Q: What surface of the target does the binder cover?

A: The target is a pyridoxamine 5'-phosphate oxidase from Geobacteraceae. The small helical binder lies across several of its strands, the neighboring loops and a helix. All structures and effects on binding here are a model's predictions, presumably sensible but not measured.

Q: The target sequence is: MKPNELLALINRNPAFFLATVEDGEPRVRGILLYRADAHGIIFHTGAMKDLYRQLLANPAVELCFNDWQENIQVRVRGRAVLVGNPHLGEEIVNSPGREFLKPWVEKQGMEALAVFRVEGCQAHDWNMTTNFAAKEFTQLSVS

The starting binder, our first template, is: MKKMKEYPRPQRRLIADIIAEELMEEIKDPDSELFRILREFVERIVDGDIDLDKDILALFRRLLR

In silico complex, binder last:
């Protein structure tokens, strides 16, 4: 698939599984996508969560997206780096579909919302047809 | 994010569970009103056409204080 087609698939399937490393061991959980584009894949977590500490210690990640309508799985490798720009955190909290964050942020403060960007994204798409081909990785960062 | 009905049901379940886990950070008691309301909210998301409305949000804000 072309980079823009992979990004579109990712953006229409916002619930994904995020794999991380903790002391050489695999960890995984479900995460909501905020946005995917040529500059990276944005998600957020709580600064008190184990995920936060895991990513600061080791930013190596893999993301797994499933498109239930087209029966495609997309796996993205990259590095998750903390975003220091507070304007992105404010944008997220005020975005459609993120209203559930407001009570939590009002109690915990904006500093409890940690925003990460996955960089160096390389994607592999799988379906029954592509299973017979050599595994291909597509770079999602085009400019 | 799109309206929930625009996502297939397996996707709605995942979205609902992820949101629920985020909100449960402050819920310590399985018998609490917060937990009961959150369970109802999760099922509304899974059934499709439910966003977190202002009444549920206001109740969460009051109970989290």
């Amino acid at each position: 698939m072309k980079p823009n087609e992979l990004l579109a698939l990712i953006n229409r399937n916002p619930a994904f599984f995020l794999a991380t490393v903790e002391d050489g061991e695999p960890r995984v959980r479900g995460i909501l996508l905020y946005r995917a584009d040529a500059h990276g894949i944005i998600f957020h977590t709580g600064a008190m969560k184990d995920l936060y500490r895991q990513l600061l210690a080791n930013p190596a990640v893999e993301l797994c997206f499933n498109d239930w309508q087209e029966n495609i799985q997309v796996r993205v490798r990259g590095r998750a780096v903390l975003v220091g720009n507070p304007h992105l955190g404010e944008e997220i909290v005020n975005s459609p579909g993120r209203e559930f964050l407001k009570p939590w942020v009002e109690k915990q403060g904006m500093e409890a919302l940690a925003v990460f960007r996955v960089e160096g994204c390389q994607a592999h798409d799988w379906n029954m047809t592509t299973n017979f081909a050599a595994k291909e990785f597509t770079q999602l960062s085009v400019s | 994010m799109k309206k929930m009905k625009e996502y297939p049901r397996p996707q709605r379940r995942l979205i609902a569970d992820i949101i629920a886990e985020e909100l449960m950070e402050e819920i310590k008691d399985p018998d609490s009103e917060l937990f009961r309301i959150l369970r109802e909210f999760v099922e509304r998301i899974v059934d499709g056409d439910i966003d977190l409305d202002k009444d549920i949000l206001a109740l969460f804000r009051r109970l989290l204080r």

Where do they meet?

A: The binder's first helix runs from the target's Asn13 and Ala15, past Leu32, to Phe100 and Lys49. Its third helix rests against the target's Pro103.

Q: How does E25D/E26L fare?

A: It ranks better and becomes the template. In the first helix, Asp25 keeps the salt bridge to the target's Lys49 and adds packing and a hydrogen bond with Trp104. Where the binder's Glu26 only grazed the surface, Leu26 lies against the target's Pro103, Trp104 and Lys107, whose rings and long carbon chain plausibly suit a nonpolar neighbor. Either mutation could be responsible.

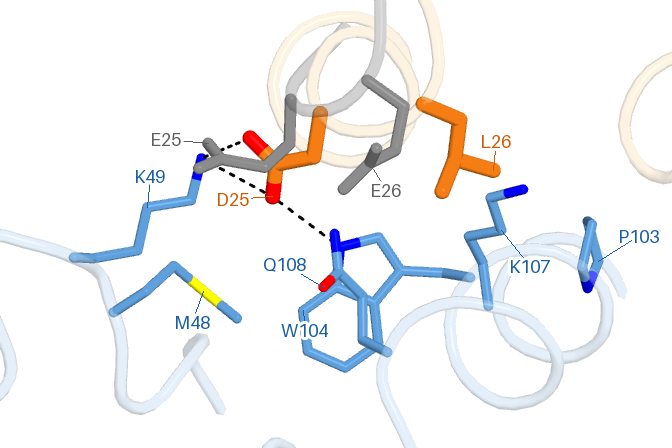
E25D/E26L near the target's Lys49, Pro103, Trp104 and Lys107, with old side chains gray, new ones orange and target residues blue. Each close-up shows one of several predicted models, with close polar atoms joined by dashes; some don't hold up in repeat predictions, and the text doesn't count them.

Q: What about L26T/L52K?

A: The ranking is about the same, so the template stays. The smaller Thr26 gives up most of leucine's packing, and Lys52 in the third helix finds no lasting partner. The binder's Glu21 and Glu22 gain backbone hydrogen bonds with the target's Lys49, which may compensate.

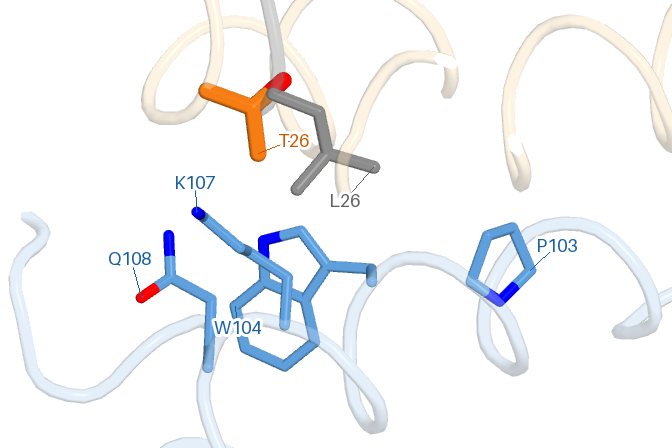
L26T beside the target's Pro103, Trp104, Lys107 and Gln108.

Q: And Q11F/E22F/L63Q?

A: The calculation is indifferent, and none is kept. In the first helix, Phe11 extends glutamine's packing to the target's Pro14 and Trp68. Phe22 reaches the target's Thr45, Phe100, Leu101 and Trp104, a largely nonpolar pocket that glutamate hardly engaged. Binder position 63 stays off the interface. The added packing brings no net gain, so the mutations may offset one another.

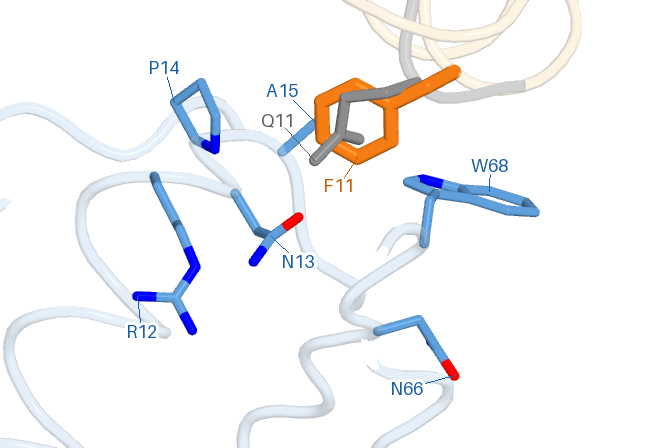
Q11F among the target's Asn13, Pro14, Ala15 and Trp68.

Q: What does L14R/E22V do?

A: This mutant ranks lower and is dropped. Arg14 keeps leucine's contacts with the target's Ala15 and Phe17 and adds Trp68, but puts a charge on a nonpolar patch, a possible cost. The short Val22 reaches only the target's Phe100 and Trp104, and the binder's Leu23 loses Phe100.

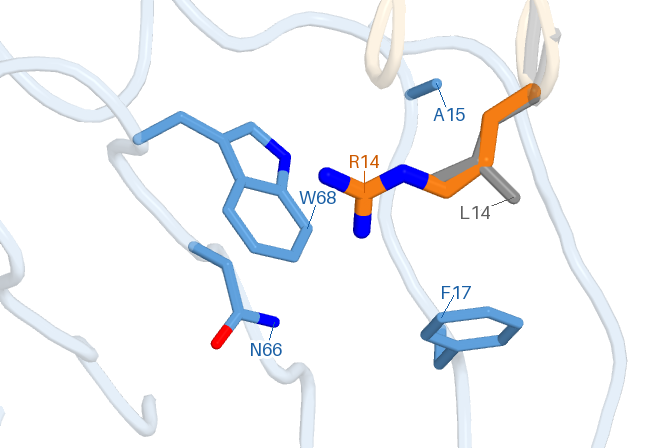
L14R next to the target's Ala15, Phe17 and Trp68.

Q: How about L38I/V42A/D47S/F60W?

A: It is favored by the calculation, and all four mutations carry forward. Binder positions 38, 42 and 47, in the second helix, do not engage the target. In the third helix, Trp60 sits on the target's Lys102 and Pro103, as phenylalanine did. A broader ring may cover them better, but the unchanged partners leave the gain unexplained.

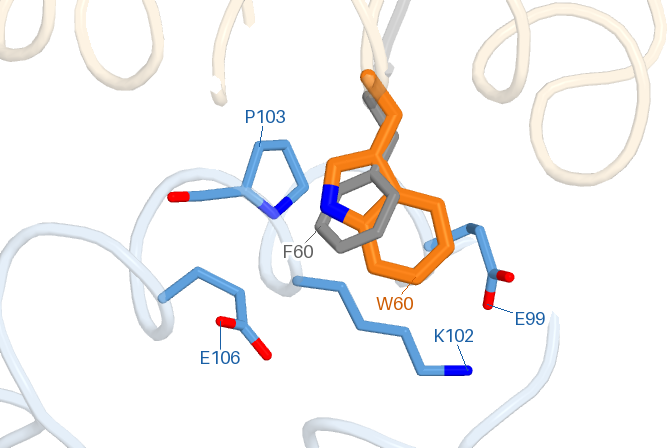
F60W by the target's Lys102, Pro103 and Glu106.

Q: What happens with Q11N/E21I?

A: It ranks far worse, so the template holds. The binder's Gln11 packed against the target's Asn13, Pro14 and Ala15, hydrogen bonding to Asn13 and the Ala15 backbone. Asparagine, one carbon shorter, keeps only the bond to Asn13. Binder position 21 merely brushes the target's Lys49 either way, making lost reach at 11 the likelier cause.

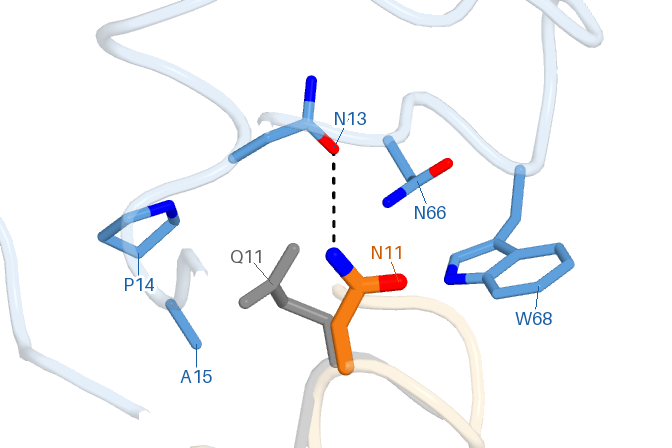
Q11N near the target's Asn13, Pro14 and Ala15.

Q: And P8Q/Q11M/E21M?

A: This is computed to be strongly unfavorable and is discarded. Met11 preserves glutamine's packing but neither hydrogen bond, while Met21 remains peripheral. In the binder's opening loop, Gln8 loses proline's contact with the target's Trp68, and Met1 comes away from Leu32, Pro96 and Gly97. Lost polar anchoring and a looser loop could both contribute.

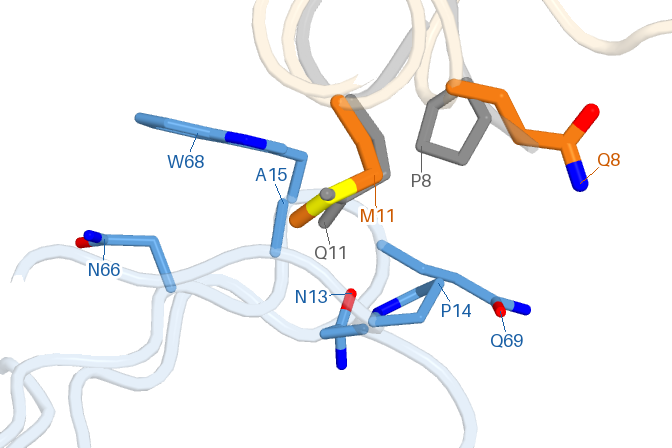
Q11M and P8Q around the target's Asn13, Ala15, Trp68 and Gln69.

Q: Where does E22W/L34E land?

A: It ranks higher and is the new template. The binder's Glu22 touched only the target's Phe100, whereas Trp22 contacts His44, Thr45, Phe100, Leu101, Trp104 and Leu113. The large indole seems to fill this pocket more fully than phenylalanine or valine. Glu34, in the second helix, makes no contact, so tryptophan is the probable contributor, though it is not tested alone.

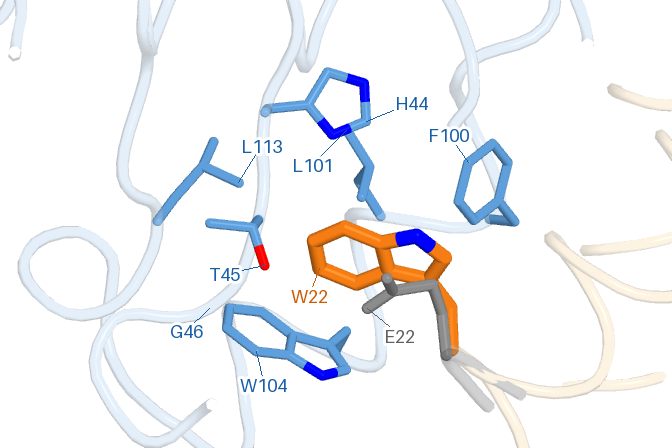
E22W among the target's His44, Thr45, Phe100, Leu101, Trp104 and Leu113.

Q: What of L14V/D25E/I56L/W60F?

A: The calculation disfavors it, and the template is retained. The binder's Val14 and Leu56 keep their predecessors' partners. Glu25 still bonds to the target's Lys49 and Trp104 but no longer packs against the latter, and Phe60 holds Pro103 while losing Glu106. These small packing losses may add up.

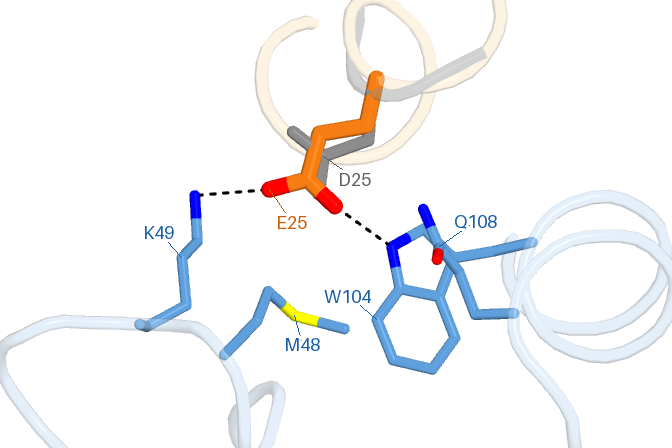
D25E beside the target's Lys49 and Trp104.

Q: How does I15V/I18H/I27L/W60F compare?

A: It ranks worse and is set aside. The shorter Val15 nearly loses the target's Leu32. The more polar His18 keeps Ile31 and Leu32 but lacks isoleucine's contacts with Ala15 and Gly30, suggesting these strands prefer aliphatic partners. The binder's Leu27, in a loop, is out of contact, and Phe60 trades the target's Glu106 for Phe100.

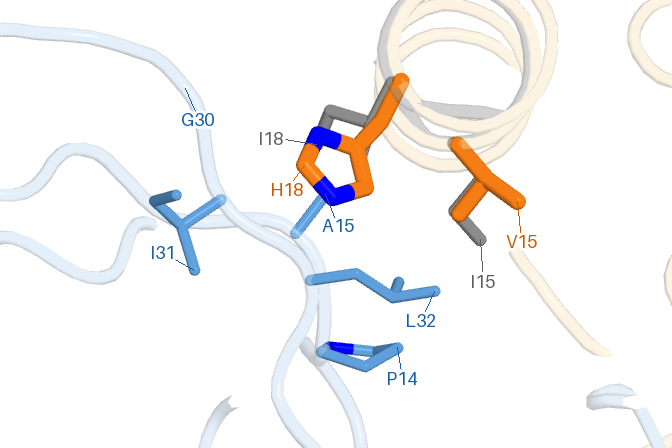
I18H and I15V over the target's Ala15, Gly30, Ile31 and Leu32.

Q: And Q11E/D53G/L57I/L64K?

A: It ranks level with the template and is not adopted. Glu11 has glutamine's length, keeps the hydrogen bond to the target's Ala15 backbone and adds one to Trp68. In the third helix, Gly53 loses aspartate's bonds to the target's Gly97 and Glu99 backbone, Ile57 makes no contact, and Lys64 forms a salt bridge with Glu106. Gains and losses may cancel.

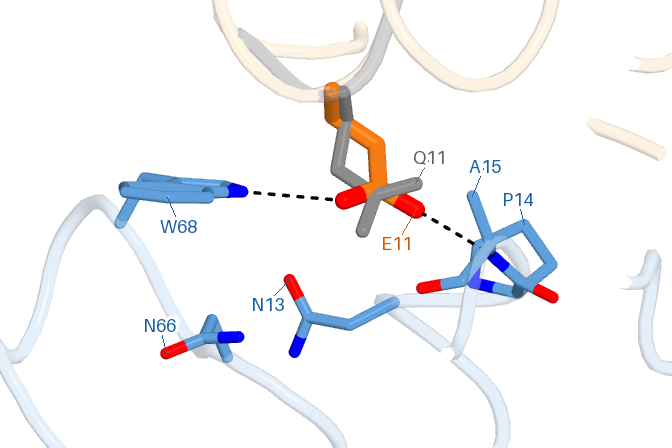
Q11E near the target's Asn13, Pro14, Ala15 and Trp68.

Q: What does D29P/R65G change?

A: The ranking hardly moves, and the template stands. Both binder positions are in loops and touch no target residue before or after. Elsewhere, the binder's Asp25 loses the target's Trp104 while Leu26 regains it.

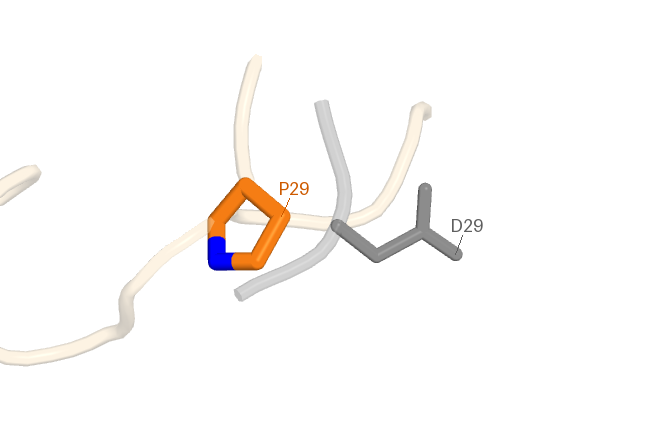
D29P, with no target residue close enough to draw.

Q: What about P10M/I19V?

A: It is computed to be neutral, so neither is kept. Met10 lies against the target's Trp68 as proline did. Val19 loses isoleucine's contact with the target's Leu32 but retains Phe100, which may be enough there.

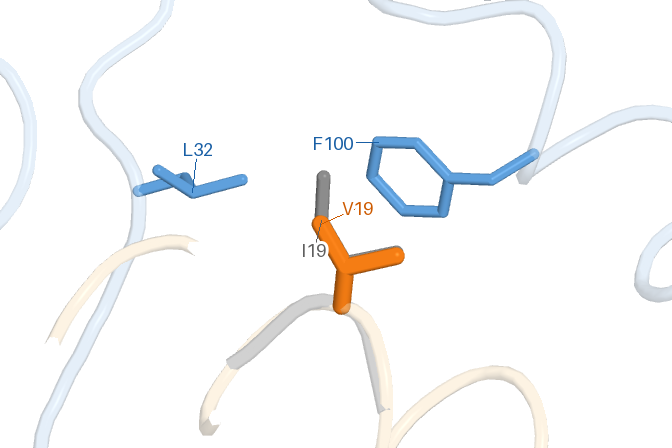
I19V beside the target's Leu32 and Phe100.

Q: And L26I/L57K?

A: This mutant also ties with the template, which remains. Ile26 covers the target's Pro103, Trp104 and Lys107, though without leucine's backbone hydrogen bond to Lys107. Lys57 moves against the target's Glu99 but forms no salt bridge, despite their opposite charges.

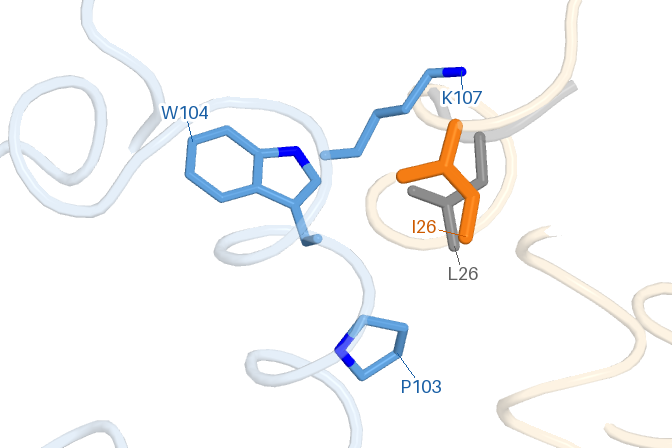
L26I against the target's Pro103, Trp104 and Lys107.

Q: How does R36E/I56A/L59V do?

A: It is computed to be favorable and becomes the template. Ala56 touches the target's Glu99 and Phe100 as isoleucine did, while the binder's Glu36 and Val59 are off the interface. The binder's Gln11 regains a hydrogen bond to the target's Asn13. Less bulk may let the third helix settle better, but the contacts give no clear explanation.

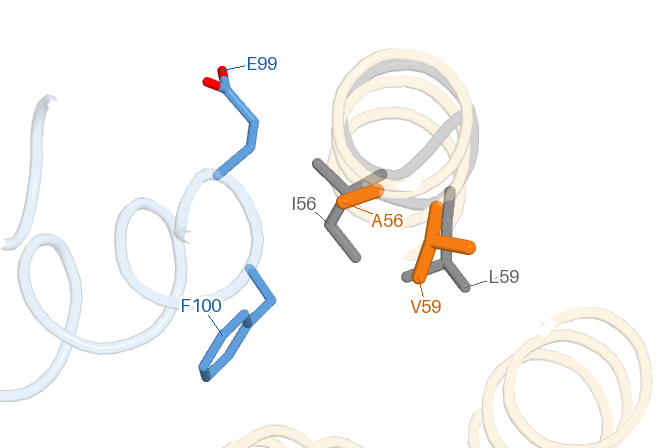
I56A and L59V with the target's Glu99 and Phe100.

Q: What happens with Q11G/L14A/L23F/L26F?

A: It ranks lower and is not kept. Gly11 loses both of glutamine's hydrogen bonds, and Ala14 gives up the target's Phe17 and most contact with Ala15. Phe23 gains packing on the target's Phe100, while Phe26 swaps Pro103 for Trp104. The new rings apparently cannot offset the stripped side chains earlier in the helix.

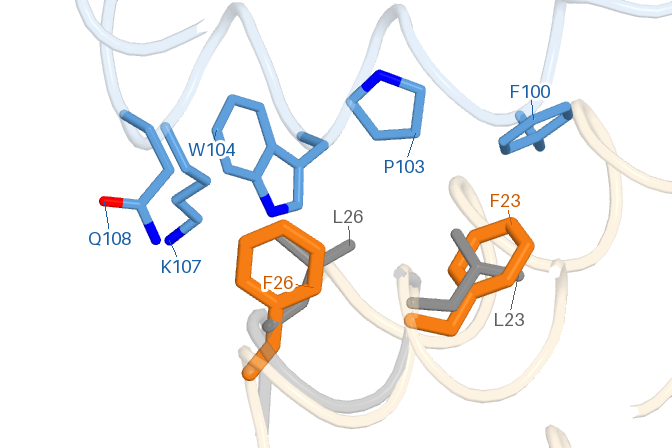
L26F and L23F near the target's Phe100, Pro103, Trp104 and Lys107.

Q: And M1I/I19F/A56S?

A: It is disfavored by the calculation, leaving the template in place. Ile1 adds contacts with the target's Pro96 and Gly97, and Phe19 adds Leu32. However, the polar Ser56 loses the target's Glu99, and the binder's Gln11 and Asp25 lose their bonds to Asn13 and Trp104. The new contacts may come at the expense of more useful ones.

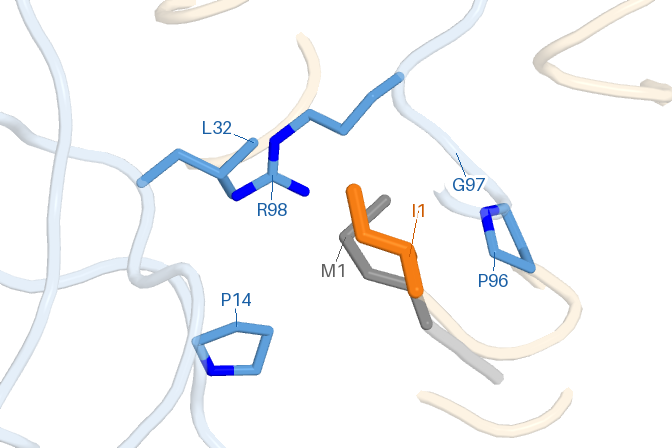
M1I beside the target's Leu32, Pro96 and Gly97.

Q: What about Y7F/Q11A/I19L/L52I?

A: It ranks much lower and is dropped. Phe7 keeps the target's Pro14, Leu19 adds Leu32, and Ile52 slips away from Gly97. Ala11 has neither glutamine's reach nor its hydrogen bonds, a plausible main cost, although the binder's Trp60 also loses the target's Lys102 and a hydrogen bond to Glu106.

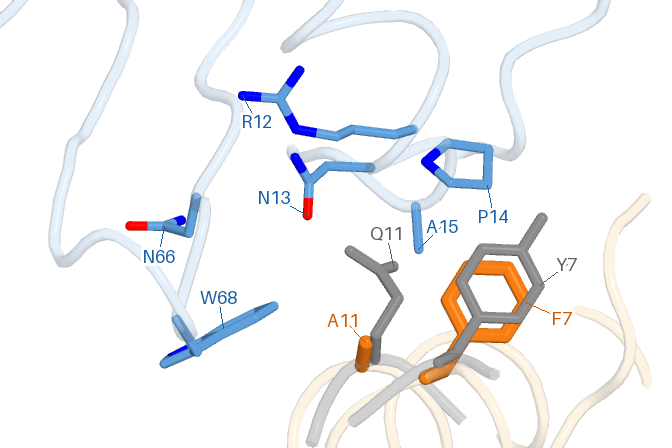
Q11A and Y7F around the target's Asn13, Pro14, Ala15 and Trp68.

Q: Which design is best overall?

A: The template combining E25D/E26L, L38I/V42A/D47S/F60W, E22W/L34E and R36E/I56A/L59V. It ranks far higher than the start, and its interface is predicted with confidence.

Its sequence is: MKKMKEYPRPQRRLIADIIAEWLMDLIKDPDSEEFEIIREFAERIVSGDIDLDKDALAVWRRLLR

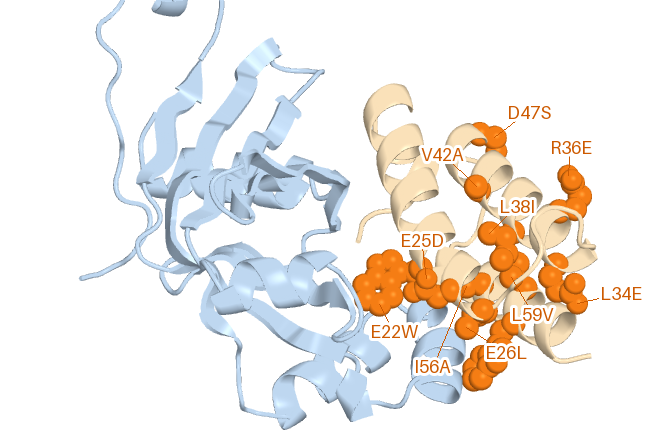
The final complex, target pale blue and binder pale orange, with side chains that differ from the start as orange spheres.

Q: What does this target want from a binder?

A: Although the mutations always come in groups, the predictions favor a consistent pattern. In the first helix, Trp22 fills the target's pocket around Phe100, Leu101 and Trp104, with Asp25 pairing with Lys49 and Leu26 covering Pro103. The binder's aliphatic Leu14, Ile15 and Ile18 cover the strands at the target's Ala15, Phe17 and Leu32. Binder position 11 appears to suit a side chain that can hydrogen bond to the target's Ala15 backbone, such as glutamine or glutamate, although phenylalanine is tolerated in one mutant. In the third helix, the predictions favor a small Ala56 by the target's Phe100 and a broad Trp60 over Pro103.

They argue against short side chains or methionine at binder position 11, against shrinking or charging Leu14, and against smaller or more polar residues at 15 and 18. Extra contacts alone do not reliably improve predicted binding.